Substitutions in a nanobody against dynein light chain

The nanobody covered a surface of dynein light chain made of a glutamate-rich helix, a neighbouring strand and the proline-containing loop that leads into that strand. Every structure and every effect on binding described here was predicted by computation, and none was measured.

Target sequence: MDTKDAPTSGTPSDVGVTTATPPKATIKNVDMSEEMQQESIEIAIKAMEQFQIEKDIAAHCKREFDKKYGPTWHVVVGKNFGSYVTHETKHFIYFYVGPLALLIWKS

Starting nanobody: QVQLVESGGGLVQAGGSLRLSCAASGATSGLTSTTWFRQAPGKEREFVAAVLGSGGSTTYLPSVKGRFTISRDNAKNTVYLQMSSLKPEDTAVYYCGGLWRSLENPLEYDYYWGQGTQVTVSS

Here is the predicted structure of the unmutated complex.
């Protein structure tokens, strides 16, 4: 029977809602308040729990940032990309959650 | 290195109140934020409330704002979710999650989950 109803940390049964292993996040480059940095990681983890496709994760993160902090945010999600962007001061973060890179900025 | 344990769930009538606790143990000095989520049967997990950083900034799911209050007791390493005016649609398993920052590598974070506590609101 379907067991998707109860995500738990470390569960061996893997129910498709959460992984058994807690994700690790690593900030690679940042110009952002500590509170926003932590929110970026929280939003990304929530998005990755709901979505499997990189563009859907990016869309979710973008919408959450626009809603919480006002437009206009941009998000790139992937494993192998180059980037060069101009951002508003204090509104840029580049970080990993596991193997997935996220670039979030406002301009 | 951090363990989170939820408690305080149970059966309550509509309009009633419950207080959930998320108790942290282990290397708790690294916890930077605590978030409550809930998941009802057959539904996706849903953000409920979070308390962030040392400043204690809070955010809420719009449908619970004004009814639920998240708070932190740093002396007890415990985060509470005070739920009031409960409705049947609040029925779910409630989980706390915590964002932990490494003391040795302050650009590195880990996320921890508790096992959840059942809240059932009867009509």
């Amino acid at each position: 029977m379907d067991t998707k109803d109860a995500p738990t940390s470390g569960t061996p049964s893997d129910v498709g809602v959460t992984t058994a292993t807690p994700p690790k996040a690593t900030i690679k480059n940042v110009d952002m308040s500590e509170e926003m940095q932590q929110e970026s990681i929280e939003i990304a983890i929530k998005a990755m729990e709901q979505f499997q496709i990189e563009k859907d994760i990016a869309a979710h993160c973008k919408r959450e940032f626009d809603k919480k902090y006002g437009p206009t945010w941009h998000v790139v999600v992937g494993k192998n990309f180059g980037s060069y962007v101009t951002h508003e001061t204090k509104h840029f973060i580049y970080f990993y959650v596991g193997p997935l890179a996220l670039l979030i900025w406002k301009s | 290195q951090v363990q989170l344990v939820e408690s305080g769930g149970g059966l309550v009538q509509a309009g009633g109140s419950l207080r959930l606790s998320c108790a942290a143990s282990g290397a708790t000095s690294g916890l930077t934020s605590t978030t409550w989520f809930r998941q009802a049967p057959g539904k996706e997990r849903e953000f409920v409330a979070a308390v962030l950083g040392s400043g204690g900034s809070t955010t809420y799911l719009p449908s619970v704002k004004g009814r639920f209050t998240i708070s932190r007791d740093n002396a007890k390493n415990t985060v509470y979710l005070q739920m009031s005016s409960l409705k049947p649609e609040d029925t779910a398993v409630y989980y706390c999650g915590g964002l932990w920052r490494s003391l040795e590598n302050p650009l590195e974070y880990d996320y921890y989950w508790g096992q959840g506590t059942q809240v059932t609101v009867s009509s």

Residues are numbered sequentially along each chain, without an antibody numbering scheme. At the start, the binder's CDR3 ran alongside target residues P23 to I27, while all three CDRs and some framework residues met the helix between target E34 and E49. Each design was built on the best design so far and compared with it.

1. T32Y/L107P/Y111P was predicted to be severely damaging. Binder T32 had rested against target Q38, while binder L107 and Y111 had formed backbone hydrogen bonds with target I27 and P23. No reliable pose emerged. Proline lacks a backbone NH and may have disrupted this pairing, although the bulkier residue at 32 could also have contributed.

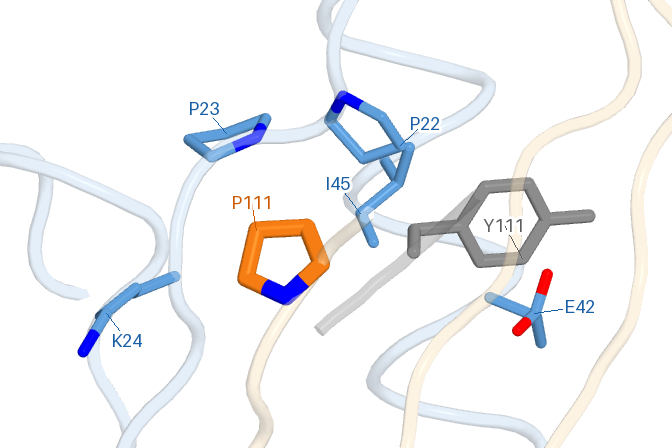
Y111P near target P23, E42 and I45, with the old side chain in gray, the new one in orange and target residues in blue. Each close-up shows one of several predicted models, with close polar atoms joined by dashes; the description keeps to bonds found in a majority of the models.

2. G53S/Y111D underperformed by a wide margin in silico. Binder G53 had only grazed target Q38, but the ring of binder Y111 had lain against target P23, E42 and I45. The model could not place the variant with confidence. Aspartate would remove that broad surface and bring a negative charge near target E42, a plausible cause.

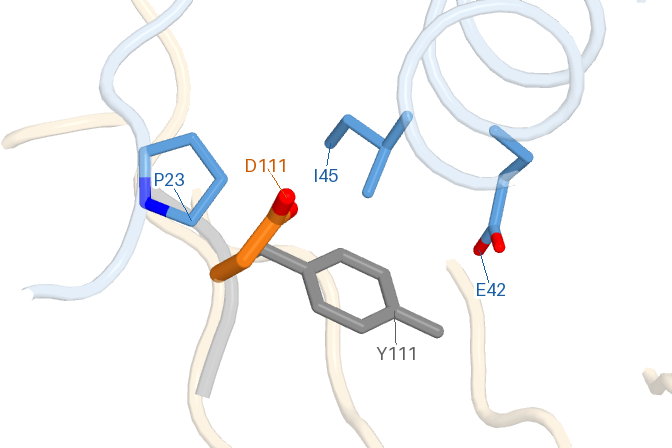
Y111D, overlaid on the earlier pose, with target P23, E42 and I45.

3. G53S/L99E/D110E was predicted to be highly damaging and gave no dependable complex. Binder L99 had packed against target Q38 and I41, where a carboxylate would probably be poorly accommodated. Glutamate at 110 kept the charge that had paired with target K24 but lengthened its reach. Neither effect could be separated from that of G53S.

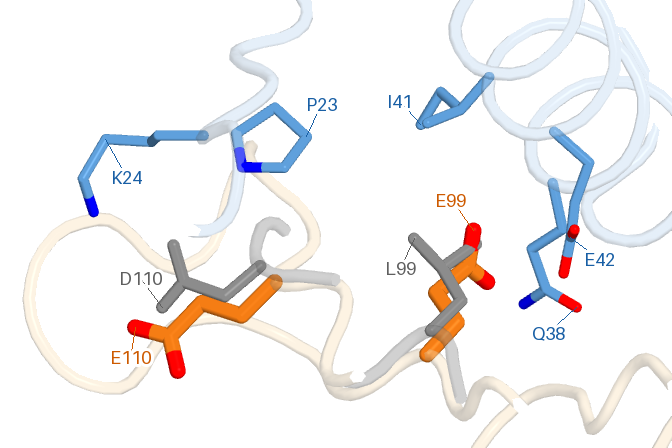
L99E/D110E, overlaid on the earlier pose, with target K24, Q38 and I41.

4. With R101K/L107M/Y111E, the nanobody underperformed badly in silico, and its pose became uncertain. Lysine could in principle replace the salt bridge from binder R101 to target E34, and methionine could cover target I27. Glutamate at 111 was the harshest change chemically, again putting an acid where an aromatic ring had met the acidic helix.

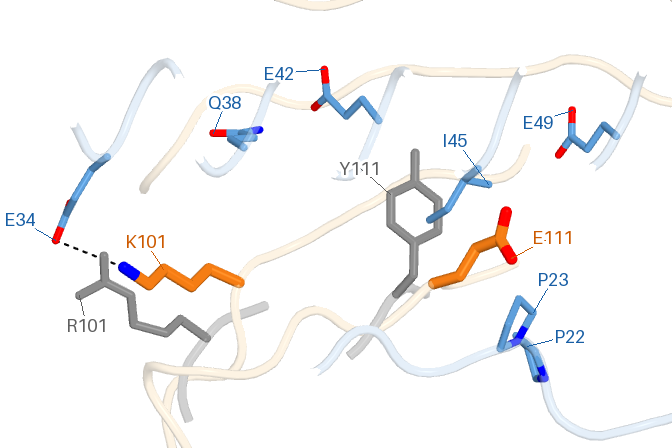
Y111E/R101K with target P23, E34, E42 and I45.

5. L99V/L107F was predicted to be damaging. Both positions stayed hydrophobic, yet no trustworthy pose was found. Valine may have been too short to fill the space beside target Q38 and I41, or phenylalanine may have fitted poorly against target I27.

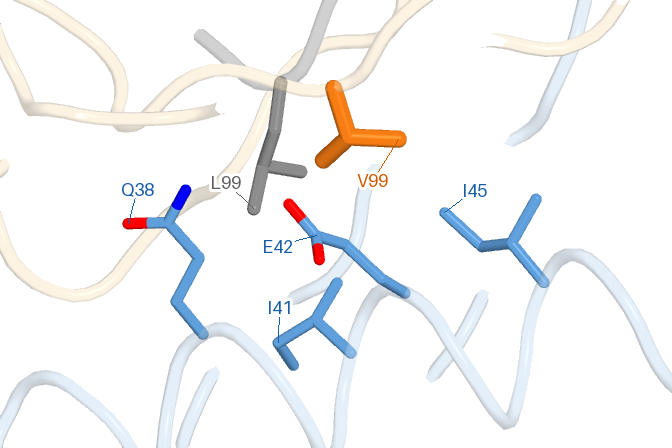
L99V with target Q38, I41, E42 and I45.

6. L52E/E104D/L107G fell far behind in silico, with no convincing placement on the target. Binder L52 had lightly brushed target E35, E39 and K68, so the added acid risked repulsion from two glutamates. Glycine at 107 removed the side chain that had covered target I27. Binder E104 had made no consistent contact.

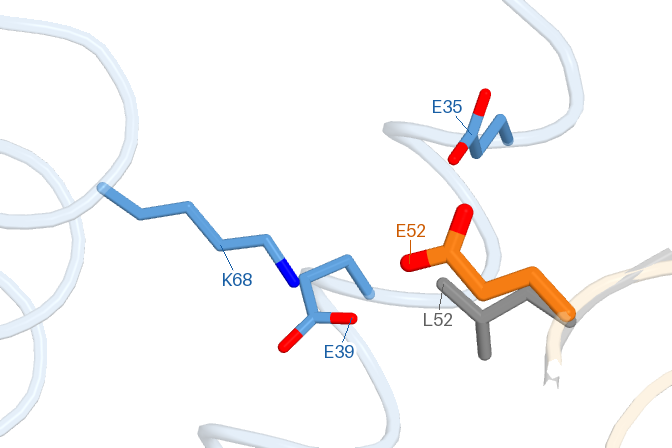
L52E, overlaid on the earlier pose, with target E35, E39 and K68.

7. L99V/E108L was predicted to be strongly damaging. Besides shortening binder L99, it removed the charge of binder E108, which had formed a salt bridge with target K24 while lying against target T26. Without a reliable pose, the loss could not be assigned to either substitution.

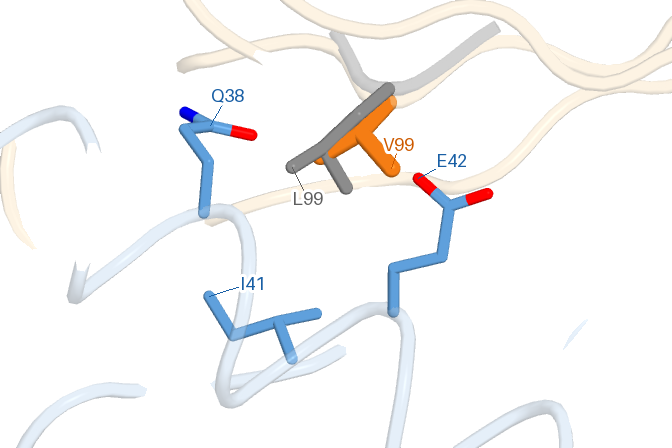
L99V with target Q38, I41 and E42.

8. L99G/L107I also underperformed heavily in silico and left the binding mode unresolved. Isoleucine preserved the hydrophobic character facing target I27, whereas glycine abolished the side chain beside target Q38 and I41. An unfilled space at binder position 99 seemed the likelier problem.

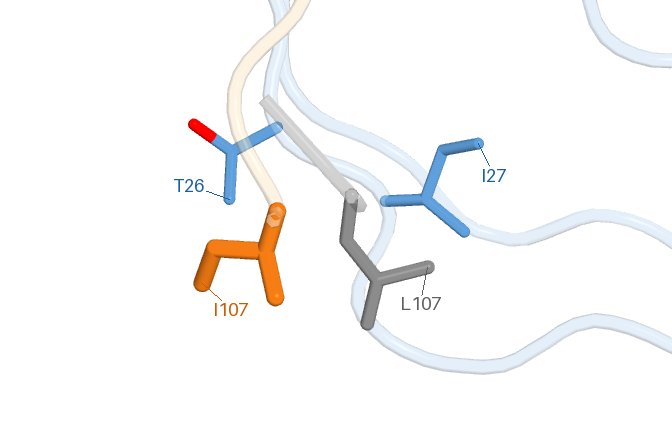
L107I, overlaid on the earlier pose, with target T26 and I27.

9. T32L/S57R/R101Y was predicted to be very damaging. It altered three helix contacts at once: binder T32 against target Q38, the hydrogen bond from binder S57 to target E35, and the salt bridge from binder R101 to target E34. No credible complex resulted. Tyrosine could not have kept that ion pair, which may have mattered.

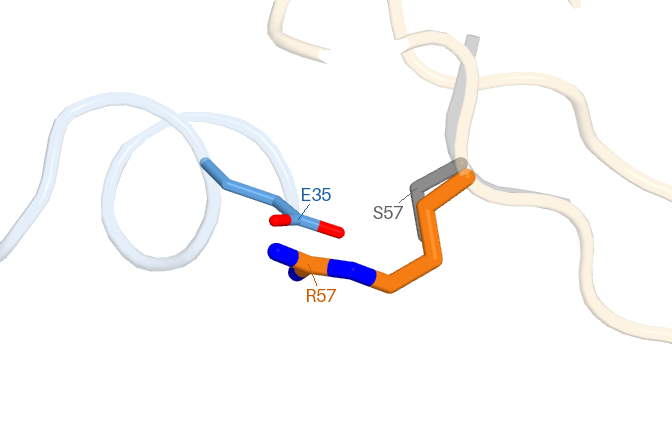
S57R, overlaid on the earlier pose, with target E35.

10. L52R/E108I outperformed the starting nanobody in silico and became the best design so far. The pose shifted. Where leucine had made only glancing contact, binder R52 packed against target E39 and formed a salt bridge with target E42, despite lying near the positive target K68. Binder I108 leaned on target K24, giving up the salt bridge and the contact with target T26. A cation facing the acidic helix was the more natural explanation, but both substitutions were carried forward together.

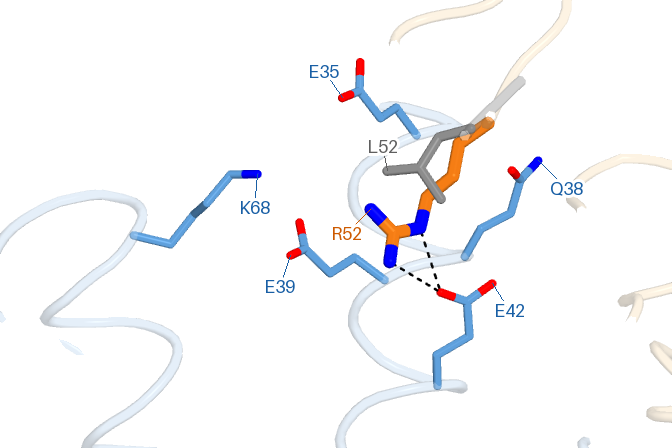
L52R with target E35, E39, E42 and K68.

11. L99R/Y111F was predicted to be severely damaging and yielded no reliable pose. Binder L99 had by now been nestled against target Q38, I41 and E42, and a long, charged arginine may not have fitted there despite the nearby acid. Phenylalanine kept the ring that had covered target P23 and I45 but lacked its hydroxyl.

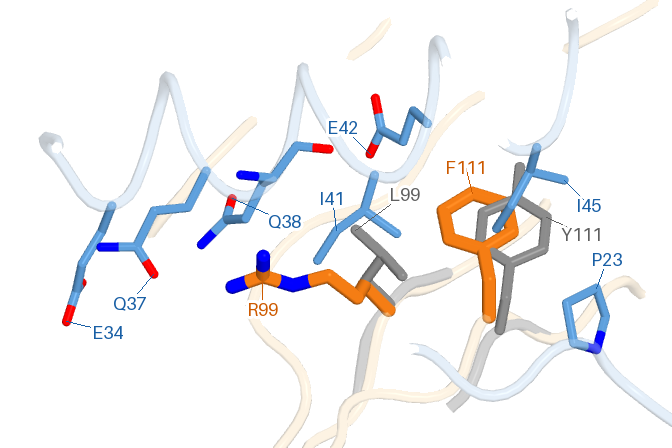
Y111F/L99R, overlaid on the earlier pose, with target P23, Q38, I41, E42 and I45.

12. G53S/R101I/L107A underperformed in silico. In a shifted pose, binder S53 lost the backbone hydrogen bond that glycine had made to target Q38, and binder I101 offered nothing in place of the salt bridge to target E34. Binder A107 kept its backbone bond to target I27 but lost the packing. Binder R52 also stopped packing against target E39, so the cost may have been spread over several sites.

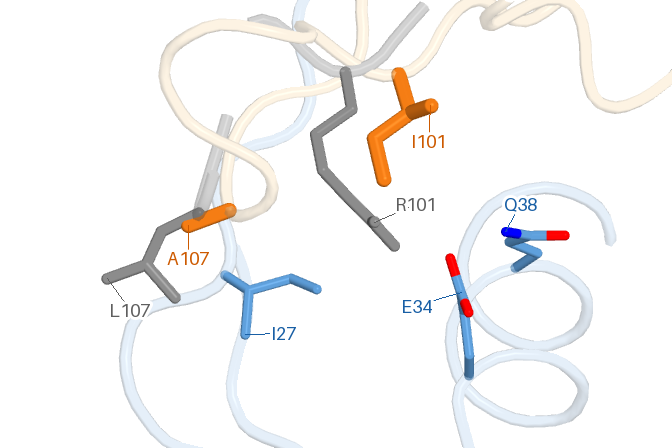
L107A/R101I with target I27, E34 and Q38.

13. The prediction for T32H/R52H/L99R was of heavy damage, with no well-defined complex. Histidine is shorter than arginine and mostly neutral, so at 52 it would be a poor partner for target E42. Binder positions 32 and 99, both against target Q38, also received larger side chains that may have crowded it.

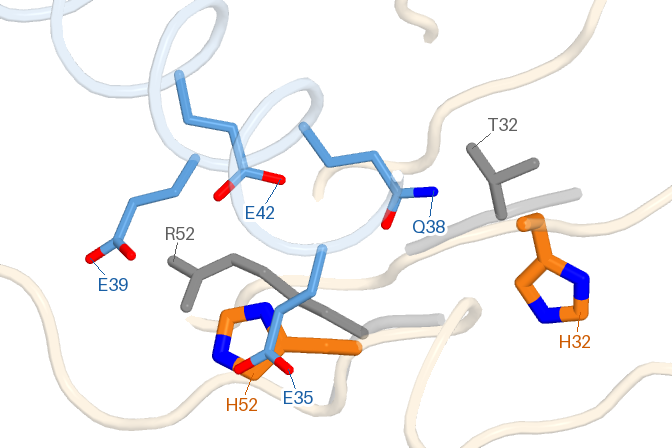
R52H/T32H, overlaid on the earlier pose, with target E35, Q38, E39 and E42.

14. D110Y was predicted to be advantageous and became the best design so far, joining L52R/E108I. Binder D110 had formed a salt bridge with target K24, whereas the tyrosine packed against both target P22 and K24. This lone substitution could take the credit. Aromatic rings sit well on proline and on the aliphatic stem of lysine, and that contact was probably worth more than the ion pair.

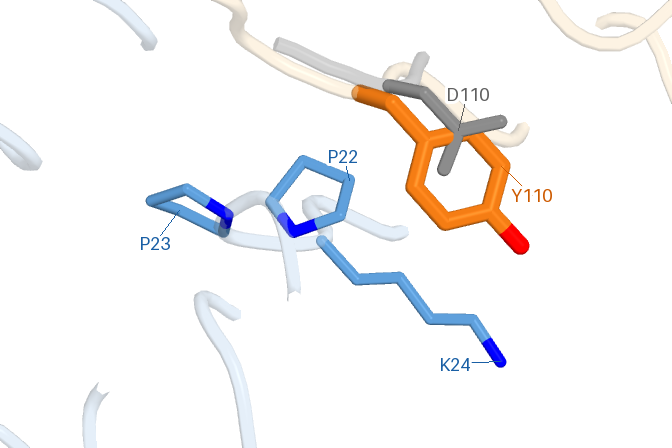
D110Y with target P22, P23 and K24.

15. R52E/I108E/Y110D underperformed sharply in silico. Binder E108 and D110 both regained salt bridges with target K24, but the tyrosine's packing was gone. Binder R52 had paired with target E39 and E42, and its replacement now sat beside the like charge of target E39. The pose moved, and the hydrogen bonds from binder T35 to target E42 and from binder G53 to target Q38 disappeared. Charge reversal against the helix probably contributed much of the loss.

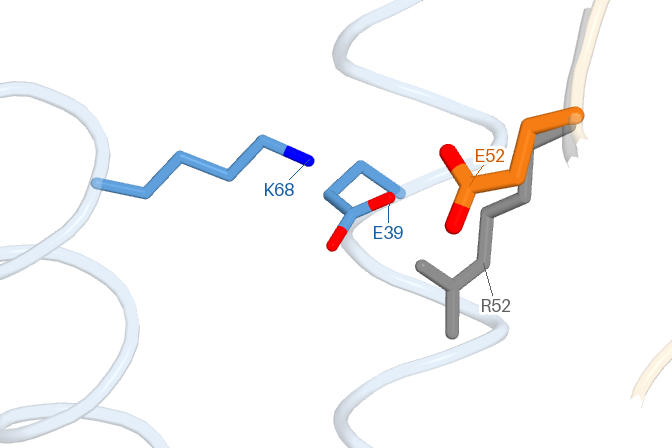
R52E with target E39 and K68, the earlier binder overlaid on the new pose.

16. L107N/I108E was predicted to be tolerated, scoring about level, and was not kept. Binder N107 retained the backbone pairing with target I27 and exchanged side-chain packing for another hydrogen bond to that residue's backbone. Binder E108 added a salt bridge to target K24 and packing against target T26. Position 107 thus did not strictly need a hydrophobic side chain, at least alongside this glutamate.

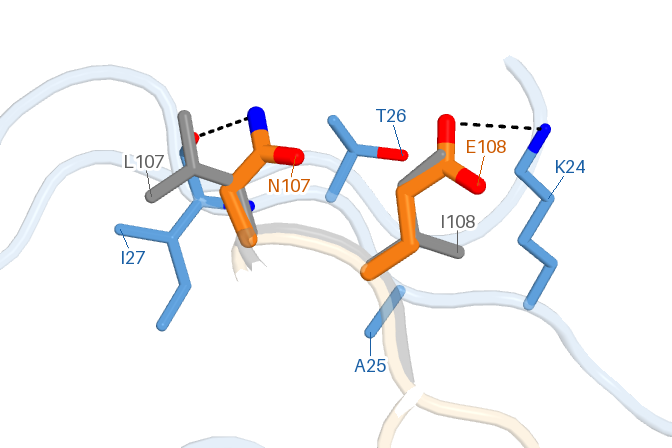
L107N/I108E with target K24, A25, T26 and I27.

17. T32V/G55R was likewise tolerated in silico, without a gain, and was set aside. Binder V32 packed against target Q38, which threonine had only skimmed in this background, while position 55 had no stable contact before or after. The hydrogen bond from binder T35 to target E42 was lost, perhaps offsetting the new packing.

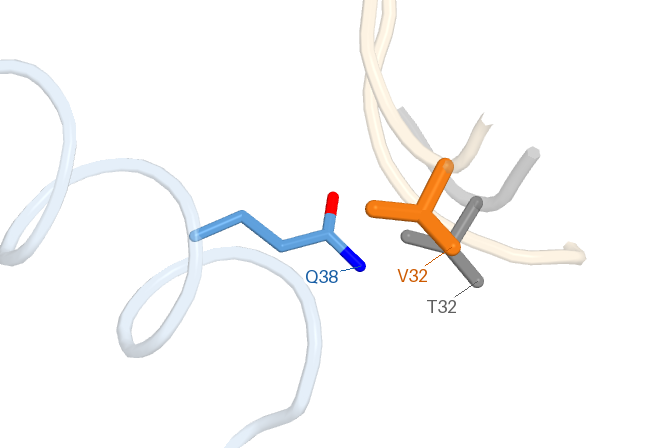
T32V with target Q38.

18. S57R/W100R/I108E outperformed the best design so far in silico and replaced it. Binder E108 restored the salt bridge to target K24 and the packing against target T26. Binder position 57 still only brushed target E35, and position 100 still had no steady contact. Target E42 gained packing from binder T35 and F37 and a hydrogen bond from binder Y111, while losing one from binder S33. Since I108E had brought no net gain in design 16, the arginines may have helped through general attraction to the acidic helix, though their contacts did not explain the result.

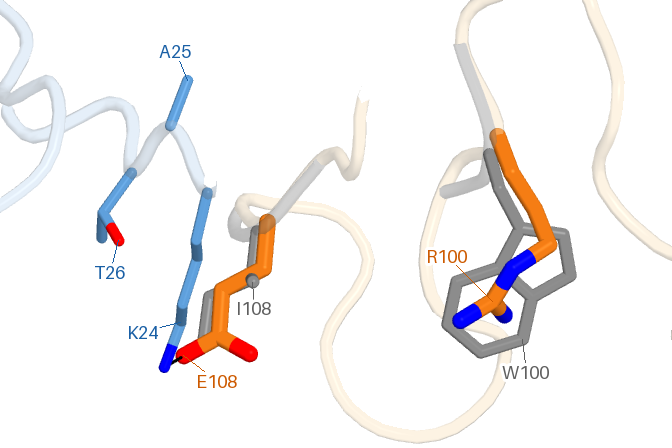
I108E/W100R with target K24, A25 and T26.

19. T35N was predicted to be damaging. Binder N35 still hydrogen-bonded to target E42 but no longer packed against it. Binder F37 lost its packing there too, and binder T32 lost a hydrogen bond to target Q38. New contacts, including a salt bridge from binder R57 to target E35, did not compensate. Threonine's compact, branched shape apparently suited this site better.

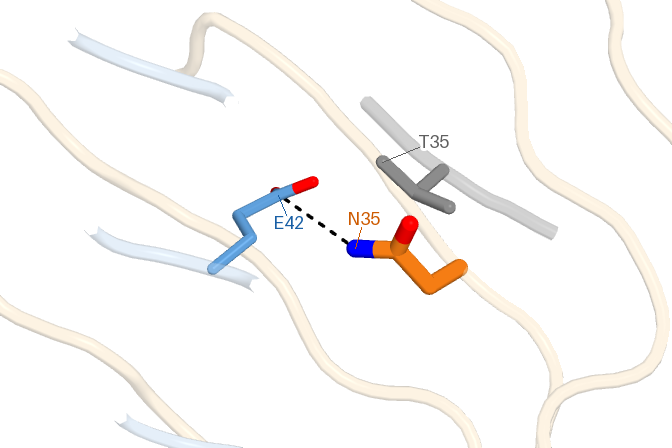
T35N with target E42.

Design 18 was the best overall. It differed from the start by L52R/S57R/W100R/D110Y, with position 108 back at glutamate. It far outperformed the starting nanobody in silico, and its interface was predicted with confidence.

Final nanobody: QVQLVESGGGLVQAGGSLRLSCAASGATSGLTSTTWFRQAPGKEREFVAAVRGSGGRTTYLPSVKGRFTISRDNAKNTVYLQMSSLKPEDTAVYYCGGLRRSLENPLEYYYYWGQGTQVTVSS

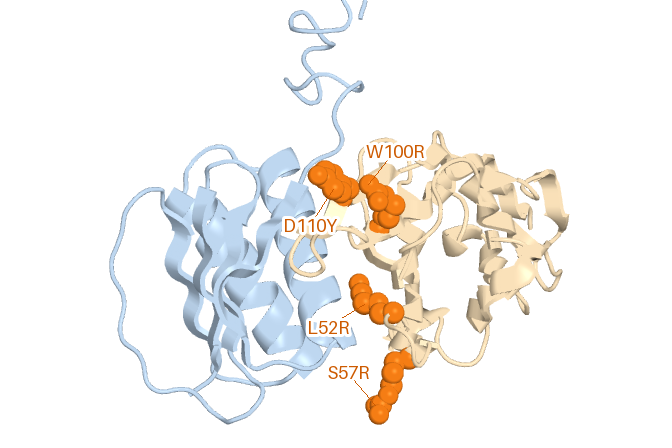
The final complex, with the target in pale blue, the binder in pale orange and side chains that differ from the start as orange spheres.

Along the target's strand and loop, the predictions favor a CDR3 that pairs its backbone at binder positions 107, 109 and 111 with target I27, A25 and P23. They favor tyrosine at binder 110, over target P22 and K24, which was the only gain traced to a single substitution. Glutamate at binder 108 can supply the charge partner for target K24, although isoleucine was also accommodated. Leucine or asparagine could serve at 107.

On the helix, the predictions favor positive and hydrogen-bonding groups: binder R52 toward target E39 and E42, binder R101 toward target E34, and binder T35 against target E42. Binder L99, Y109 and Y111 provide the packing around target Q38, I41 and I45. Every design that replaced binder L99, Y111, R101 or G53 fared worse, though always with other substitutions present. The changes to avoid, on this computed evidence, are acids facing the helix at 52, 99 or 111, proline in the paired stretch of CDR3, a shortened or charged side chain at 99, and asparagine at 35.